# Side-chain substitutions in a minibinder against BBS5

The target is a metazoan BBS5 PH domain-containing protein, a member of the BBSome complex, and may be represented here by a single domain.

Target sequence: MFTMAADSLWEDRDVRFDIPSQQMHLRNGEKLIDRLDTIEDTKGNNGERGRLLITNLRLLWHSQSTPRVNLSIGYHCVLNISTKTAQSKLRGITEALYVLTKCNNTRFEFIFTNLYLLTILAHALQ

Starting minibinder, 63 residues: QESEEEYYRRRRGVDEDDVDDDDENARMSANFEGLGDDRELTEEELNQILAVLSFETGRKLFL

This is the structural model for those sequences.
Amino acid sequence: MFTMAADSLWEDRDVRFDIPSQQMHLRNGEKLIDRLDTIEDTKGNNGERGRLLITNLRLLWHSQSTPRVNLSIGYHCVLNISTKTAQSKLRGITEALYVLTKCNNTRFEFIFTNLYLLTILAHALQ
Amino acid sequence: QESEEEYYRRRRGVDEDDVDDDDENARMSANFEGLGDDRELTEEELNQILAVLSFETGRKLFL
Repeated sequence: MFTMAADSLWEDRDVRFDIPSQQMHLRNGEKLIDRLDTIEDTKGNNGERGRLLITNLRLLWHSQSTPRVNLSIGYHCVLNISTKTAQSKLRGITEALYVLTKCNNTRFEFIFTNLYLLTILAHALQ
Repeated sequence: QESEEEYYRRRRGVDEDDVDDDDENARMSANFEGLGDDRELTEEELNQILAVLSFETGRKLFL
């Protein structure tokens, strides 16, 4: 007899925070589309370098220094995804990825900035 | 004291009235009703998400 928990697809329909490392691994059938290594979670972890993984089910982010600090953002929860500007403690006003979600009657807002672009600009201005 | 749900709601939660859906400052945007049901994402919906990600990151992203 299968348990419903073992067969339940959750990765594309839930927003989760600080999940165990096993849940950060791609499930069977999940495909990694891209990985970006210089991404800050500006709203929740401003100033901390992280890695953003783009899959066919969700966005994943984790701090590179403290991987237990992480995000899993299922695409079914997304209300809006857009480019905006945001205030980064490390880079000032910069381009950002904005993600607005709704999950279990709660709206969550996420802001990701690319620290590599800020680093290139800062170097060019020396 | 504070549950994990209350902690994350306080840190990242946003009221509907506080949501800025004015796209005049956005260079690329995609809007959804929050798919909320059990259906799979359509390829078009996933491609809309990937198009915004591609624009923001400067990378070409494909299924």

The site spans several target surfaces. Phe17, Leu71, Phe108 and Phe110 lie near the polar Asp41 and Asn45. A strand from Leu79 to Thr85 offers backbone hydrogen bonds, while Ile33, Ile39, Ile54, Leu59, Tyr75 and Leu97 provide a broad nonpolar surface.

All structures and effects on binding described here come from computation, not experiment. Each variant is compared with its parent, the best design so far. Residues belong to the binder unless assigned to the target.

## The two helices and their neighboring loops

The first variant carries L53F in helix 2. The starting design cannot be placed reliably on the target, so the partners of Leu53 are unknown. This variant is predicted to bind worse. Its placement is also uncertain, leaving no contacts to explain the result.

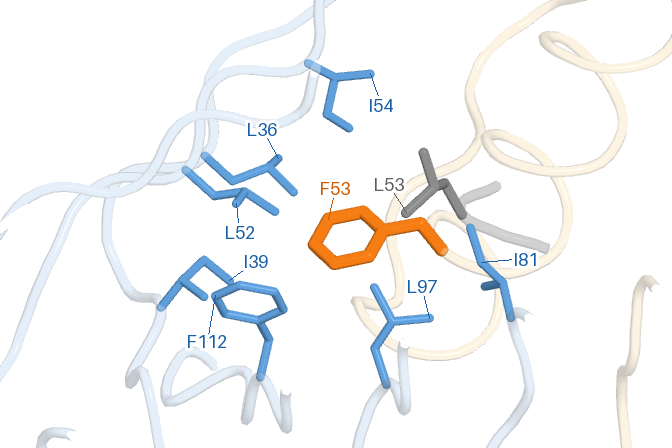
L53F, with the old side chain in gray, the new one in orange, and target residues including Ile54, Ile81 and Leu97 in blue. Dashes in these pictures mark polar contacts in a single prediction; some don't hold up in repeat predictions, and the text doesn't count them.

Next come R12Q in helix 1, L53V in helix 2 and L61V in the terminal loop, again at positions without known partners. Predicted binding is essentially unchanged. Removing a charge and shortening two leucines yields no dependable binding mode, and the starting design remains the parent.

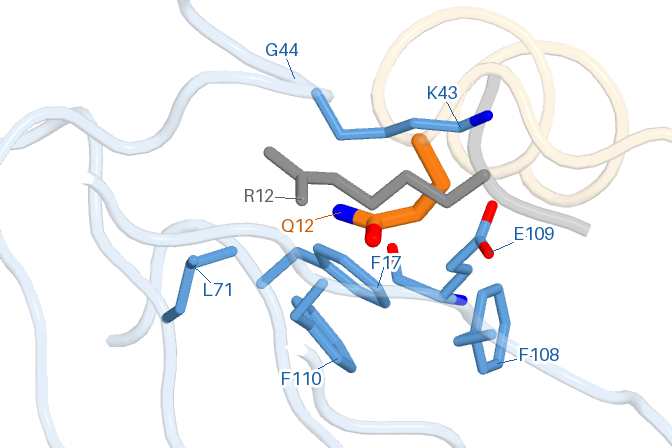
R12Q, with target Phe17, Leu71, Phe108 and Phe110.

R12Y and E16F replace two charged residues, neither with assignable contacts, by aromatics in helix 1 and the following loop. The variant is predicted to bind better, and both substitutions are carried forward.

The binder now has a defined position. Tyr12 lies against target Phe17, Asp41, Gly44, Leu71, Phe108 and Phe110, hydrogen-bonds to target Asp41 and Asn45, and pairs its backbone with that of target Glu109. Phe16 rests on target Arg107. Tyrosine plausibly suits this pocket because its ring covers nonpolar surface while its hydroxyl can satisfy polar groups, although the two substitutions are not tested separately.

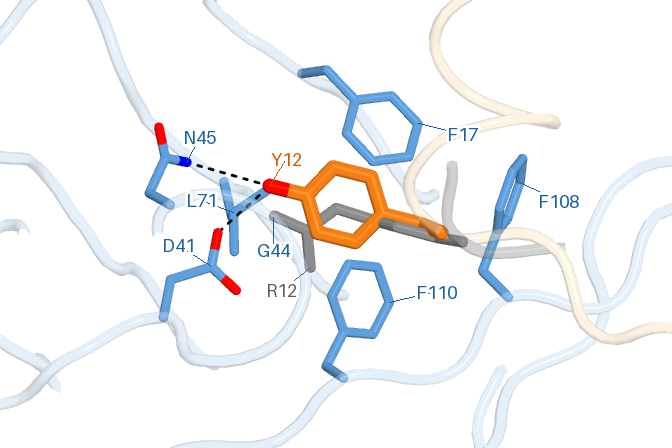
R12Y, with target Phe17, Asp41, Asn45, Phe108 and Phe110.

G13D, S29H and L53W alter three regions together. Gly13, just beyond helix 1, grazes target Lys43, Arg107 and Phe108. Ser29, in the binder's strand, hydrogen-bonds to target Asn80 and touches target Ser82, while Leu53 sits among target Ile54, Leu59, Ile81 and Leu97. The combination is predicted to bind far worse. It can no longer be positioned with confidence. Crowding by tryptophan or loss of glycine's flexibility could be responsible.

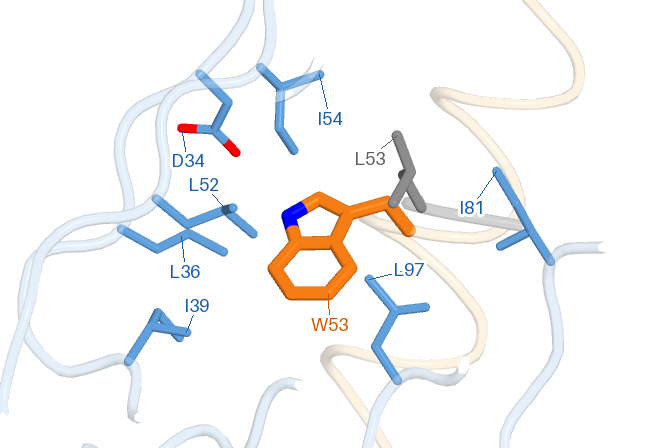
L53W, with target Leu36, Ile54, Ile81 and Leu97.

The single substitution E56F replaces a helix 2 glutamate that has no consistent target partner. This variant is predicted to bind far better and becomes the parent. Phe56 contacts target Ile39, Thr83, Glu95, Ala96, Leu97 and Asn114, although Leu35 loses contact with target His76. The ring probably buries surface that glutamate left unused, and removing a negative charge near target Glu95 may also help.

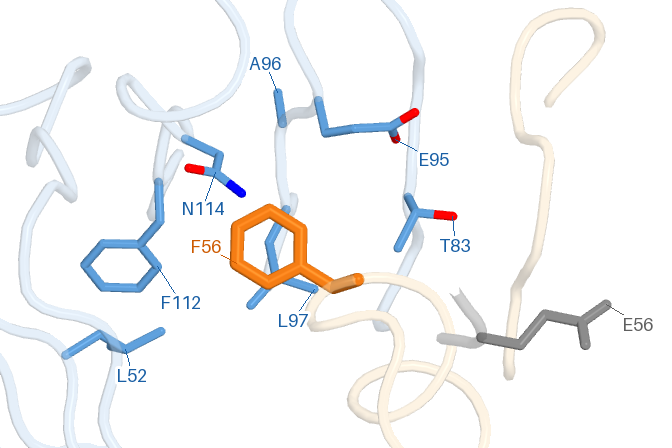
E56F, with the old binder superimposed on the new pose, beside target Thr83, Glu95, Ala96, Leu97 and Asn114.

## The end of helix 1

Another variant combines Y12L, S29Q and I49M. In the parent, Tyr12 occupies its pocket, Ser29 touches target Ser82, and Ile49 of helix 2 meets target Tyr75, Val78 and Ile81. Binding is predicted to be worse. Met49 keeps the same partners, and Gln29 adds a hydrogen bond to target Asn80. Leu12 still reaches the three target phenylalanines but loses the rest of tyrosine's packing and its bonds to target Asp41 and Asn45, a likely source of the decline.

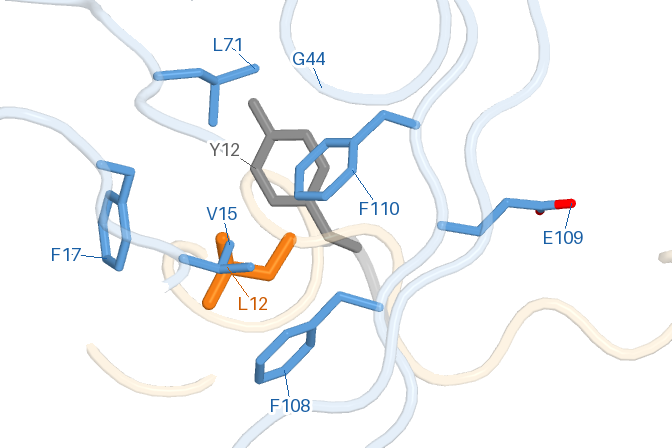
Y12L, with target Phe17, Leu71, Phe108 and Phe110.

Y12V changes the same pocket residue, alongside the loop substitutions V14D and R59K. Val14 touches target Arg107 and Glu109, sharing a backbone hydrogen bond with the former, and Arg59 forms a salt bridge with target Asp34. The variant is predicted to bind far worse. Lys59 preserves the bridge, but Val12 only brushes target Arg107 and Asp14 has no stable contact. The damage therefore appears to center on positions 12 and 14.

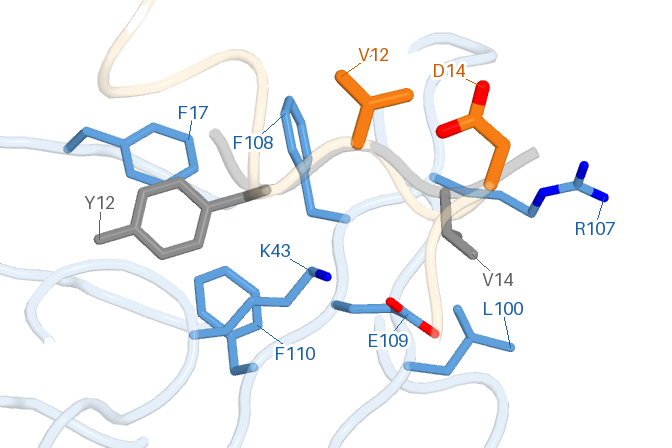
Y12V and V14D, with target Phe17, Arg107, Phe108 and Glu109.

R11L, Y12K and L53I replace an arginine bonded to the backbone of target Gly44, the pocket tyrosine, and a leucine touching target Ile54, Leu59, Tyr75, Ile81 and Leu97. Much worse binding is predicted, and the binder shifts. Leu11 lies against target Lys43 and Gly44, Lys12 finds no lasting partner, and Ile53 loses target Tyr75 and Leu97. The cost of burying lysine's charge among aromatic rings may contribute.

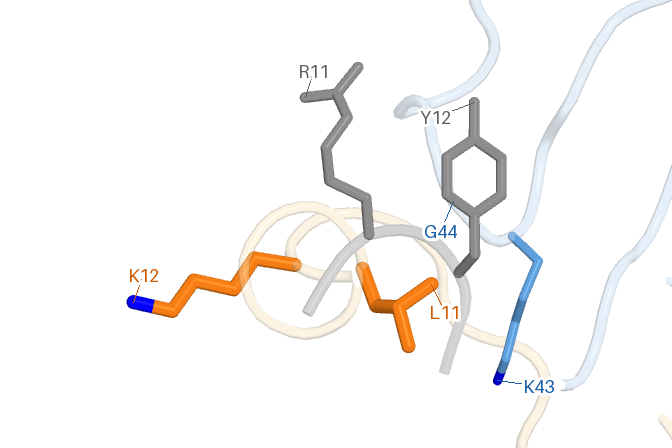
Y12K and R11L, with the old binder superimposed on the new pose, beside target Lys43 and Gly44.

G13V adds a branched side chain where glycine only skims target Lys43, Arg107 and Phe108. This variant is predicted to bind worse. Val13 gains packing against target Thr106 and Phe108, but the hydrogen bonds from Arg9 to target Thr106 and from Tyr12 to target Asn45 disappear. Glycine may leave its neighbors room to settle, which would also fit the earlier variant containing G13D.

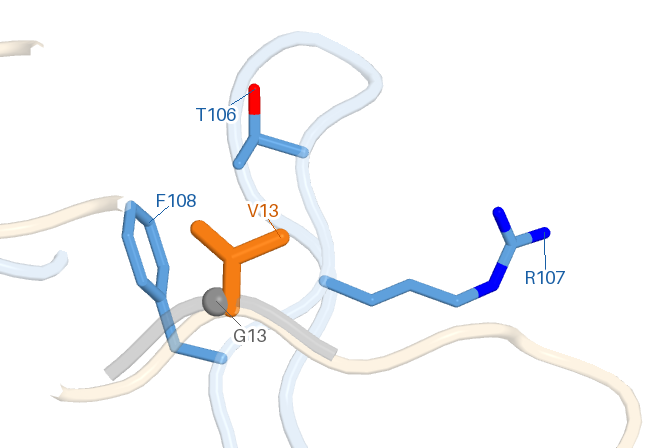
G13V, with target Thr106, Arg107 and Phe108.

## The strand, loops and flanking helices

F32Y and L61V alter two loops. Phe32 touches target Val78 and Leu79 and pairs with the latter's backbone, while Leu61 covers target Ile33, Asp34 and Ile54. The prediction is for worse binding. Tyr32 now pairs with target Ile81, and Arg27 moves its backbone bond from target Thr83 to Thr85, so the strand pairing slips by two residues. Val61 retains only target Ile33. Either the slip or the reduced packing could account for the loss.

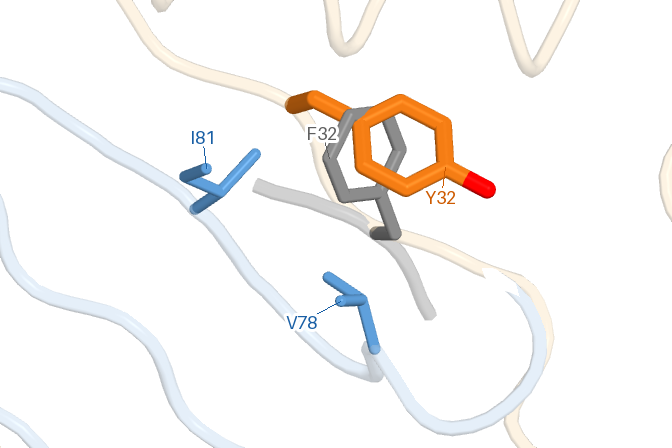
F32Y, with the old binder superimposed on the new pose, beside target Val78 and Ile81.

F16E and D37E also fall in loops, where Phe16 rests on target Arg107 and Asp37 lightly touches target Lys102 and Asn105. The variant is predicted to bind about as well as the parent, which is retained. Glu16 keeps the contact with target Arg107 and adds a salt bridge, while Glu37 has no regular partner. An aromatic ring thus seems dispensable at position 16.

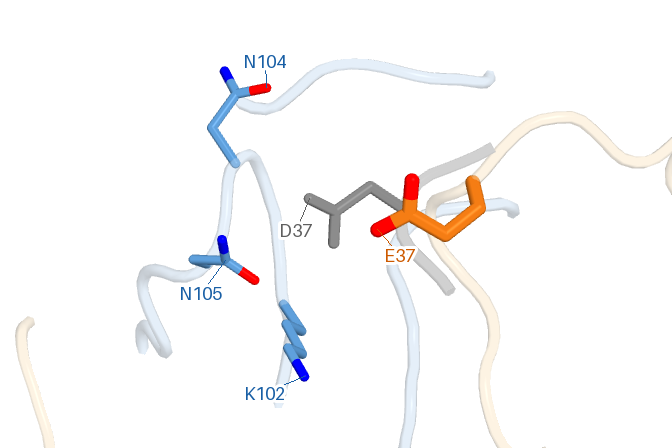
D37E, with target Lys102, Asn104 and Asn105.

In helix 2, L46Q and L50H replace leucines that contact target Tyr75 and Ile33, respectively. This pair is predicted to bind worse. Gln46 makes no persistent contact, and His50 only grazes target Ile33, Thr55 and Tyr75. The more polar side chains probably cover this hydrophobic surface less effectively.

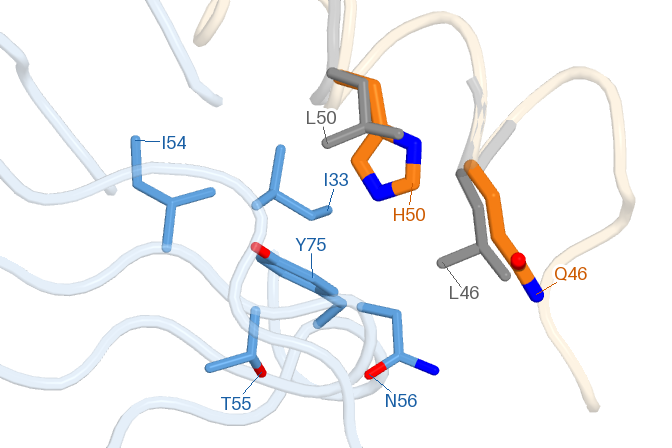
L50H and L46Q, with target Ile33, Thr55 and Tyr75.

Y12I replaces the pocket tyrosine, and E40Y replaces a loop glutamate salt-bridged to target Arg13. Together they give a variant predicted to bind far worse. Ile12 reaches only target Phe17 and Phe108, without tyrosine's hydrogen bonds, and Tyr40 trades the bridge for packing against target Glu11. Both losses may matter.

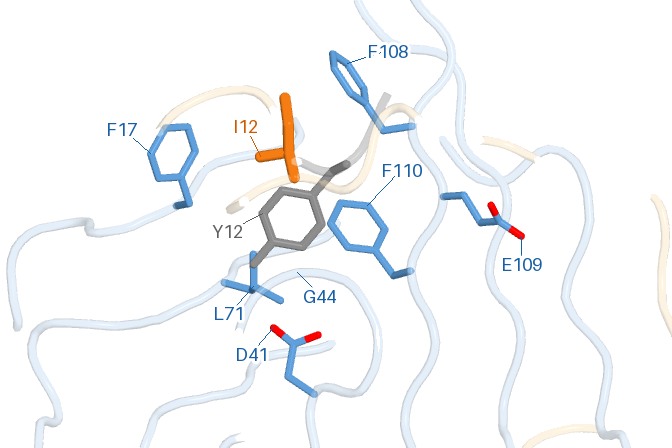
Y12I, with target Phe17, Asp41, Phe108 and Phe110.

R39K is paired with L53F. Arg39, in a loop, hydrogen-bonds to the backbone of target His76 and Val78, while Leu53 occupies its nonpolar patch. Predicted binding is worse. Lys39 bonds only to target His76, through its own backbone. Phe53 keeps leucine's partners, but Phe55 and Phe56 lose packing against target Thr83, as does Arg59 against target Asp34. The larger ring may displace helix 2, consistent with the poorer prediction for L53F alone.

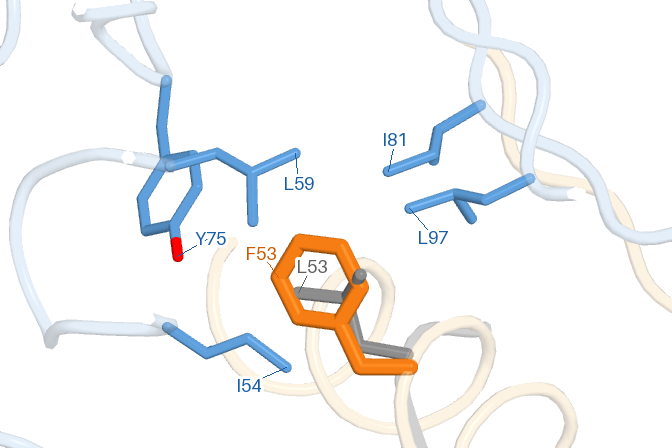
L53F, with target Ile54, Leu59, Tyr75, Ile81 and Leu97.

F16E, R27E and I49L span a loop, the strand and helix 2. Phe16 touches target Arg107, Arg27 pairs with the backbone of target Thr83 and forms a salt bridge with target Glu95, and Ile49 meets target Tyr75, Val78 and Ile81. The variant is predicted to bind better, and all three substitutions enter the parent.

Glu16 forms a salt bridge with target Arg107, and Leu49 keeps isoleucine's partners. Glu27 preserves the backbone pairing, hydrogen-bonds to target Thr83 and Thr85, and lies against target Lys84 and Thr85. These gains may outweigh its proximity to the like-charged target Glu95, but no single substitution can be credited.

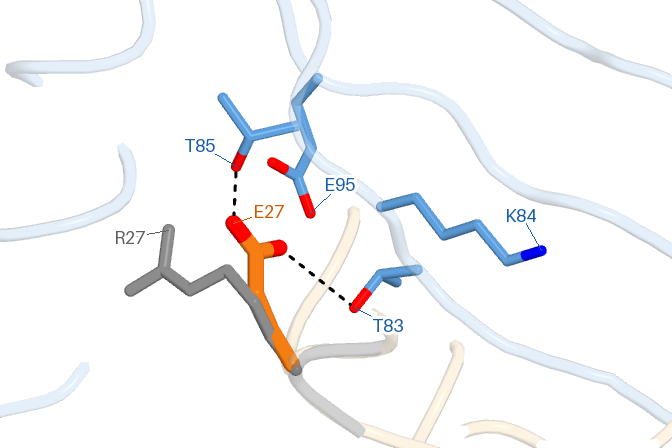
R27E, with target Thr83, Lys84, Thr85 and Glu95.

R39S shortens a side chain that, in this parent, only brushes target His76. No appreciable change in binding is predicted, and the substitution is not kept. Ser39 makes the same marginal contact, suggesting that arginine contributes little in this setting.

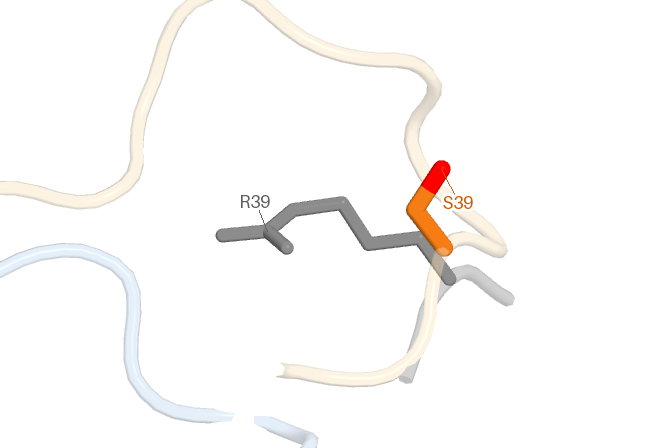
R39S, with no target residue near enough to be drawn.

## The complete interface

The best design carries R12Y, R27E, I49L and E56F, with position 16 back at its original glutamate. It has a confidently modelled interface and is predicted to bind far better than the starting design.

Final sequence: QESEEEYYRRRYGVDEDDVDDDDENAEMSANFEGLGDDRELTEEELNQLLAVLSFFTGRKLFL

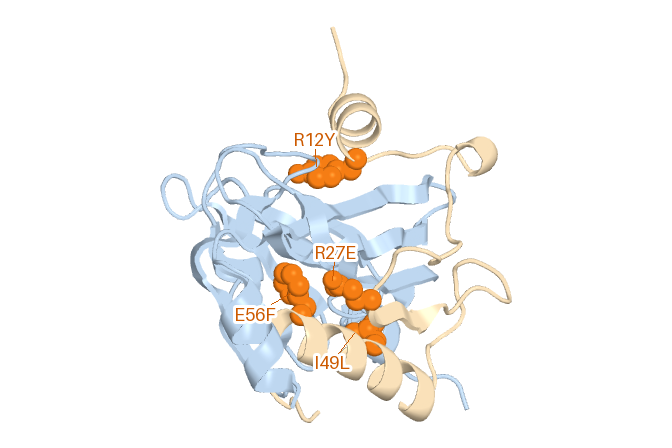
The final complex, with the target in pale blue, the binder in pale orange, and side chains that differ from the start as orange spheres.

The predictions favor two aromatic anchors: Tyr12, which combines packing with hydrogen bonds to target Asp41 and Asn45, and Phe56, beside target Ile39 and Leu97. Phe56 has the cleaner evidence, since every change at position 12 comes with others. Along helix 2, the favored design presents leucines at positions 46, 49, 50 and 53 to the target's nonpolar surface. Val14, Phe32 and Leu61 add loop packing, the strand pairs with target Ile81 and Thr83, and glutamates are accommodated at positions 16 and 27.

The predictions argue against aliphatic or charged replacements for Tyr12, added bulk at Gly13, aromatic rings at position 53, polar residues at positions 46 and 50 together, and changes that shift the strand pairing.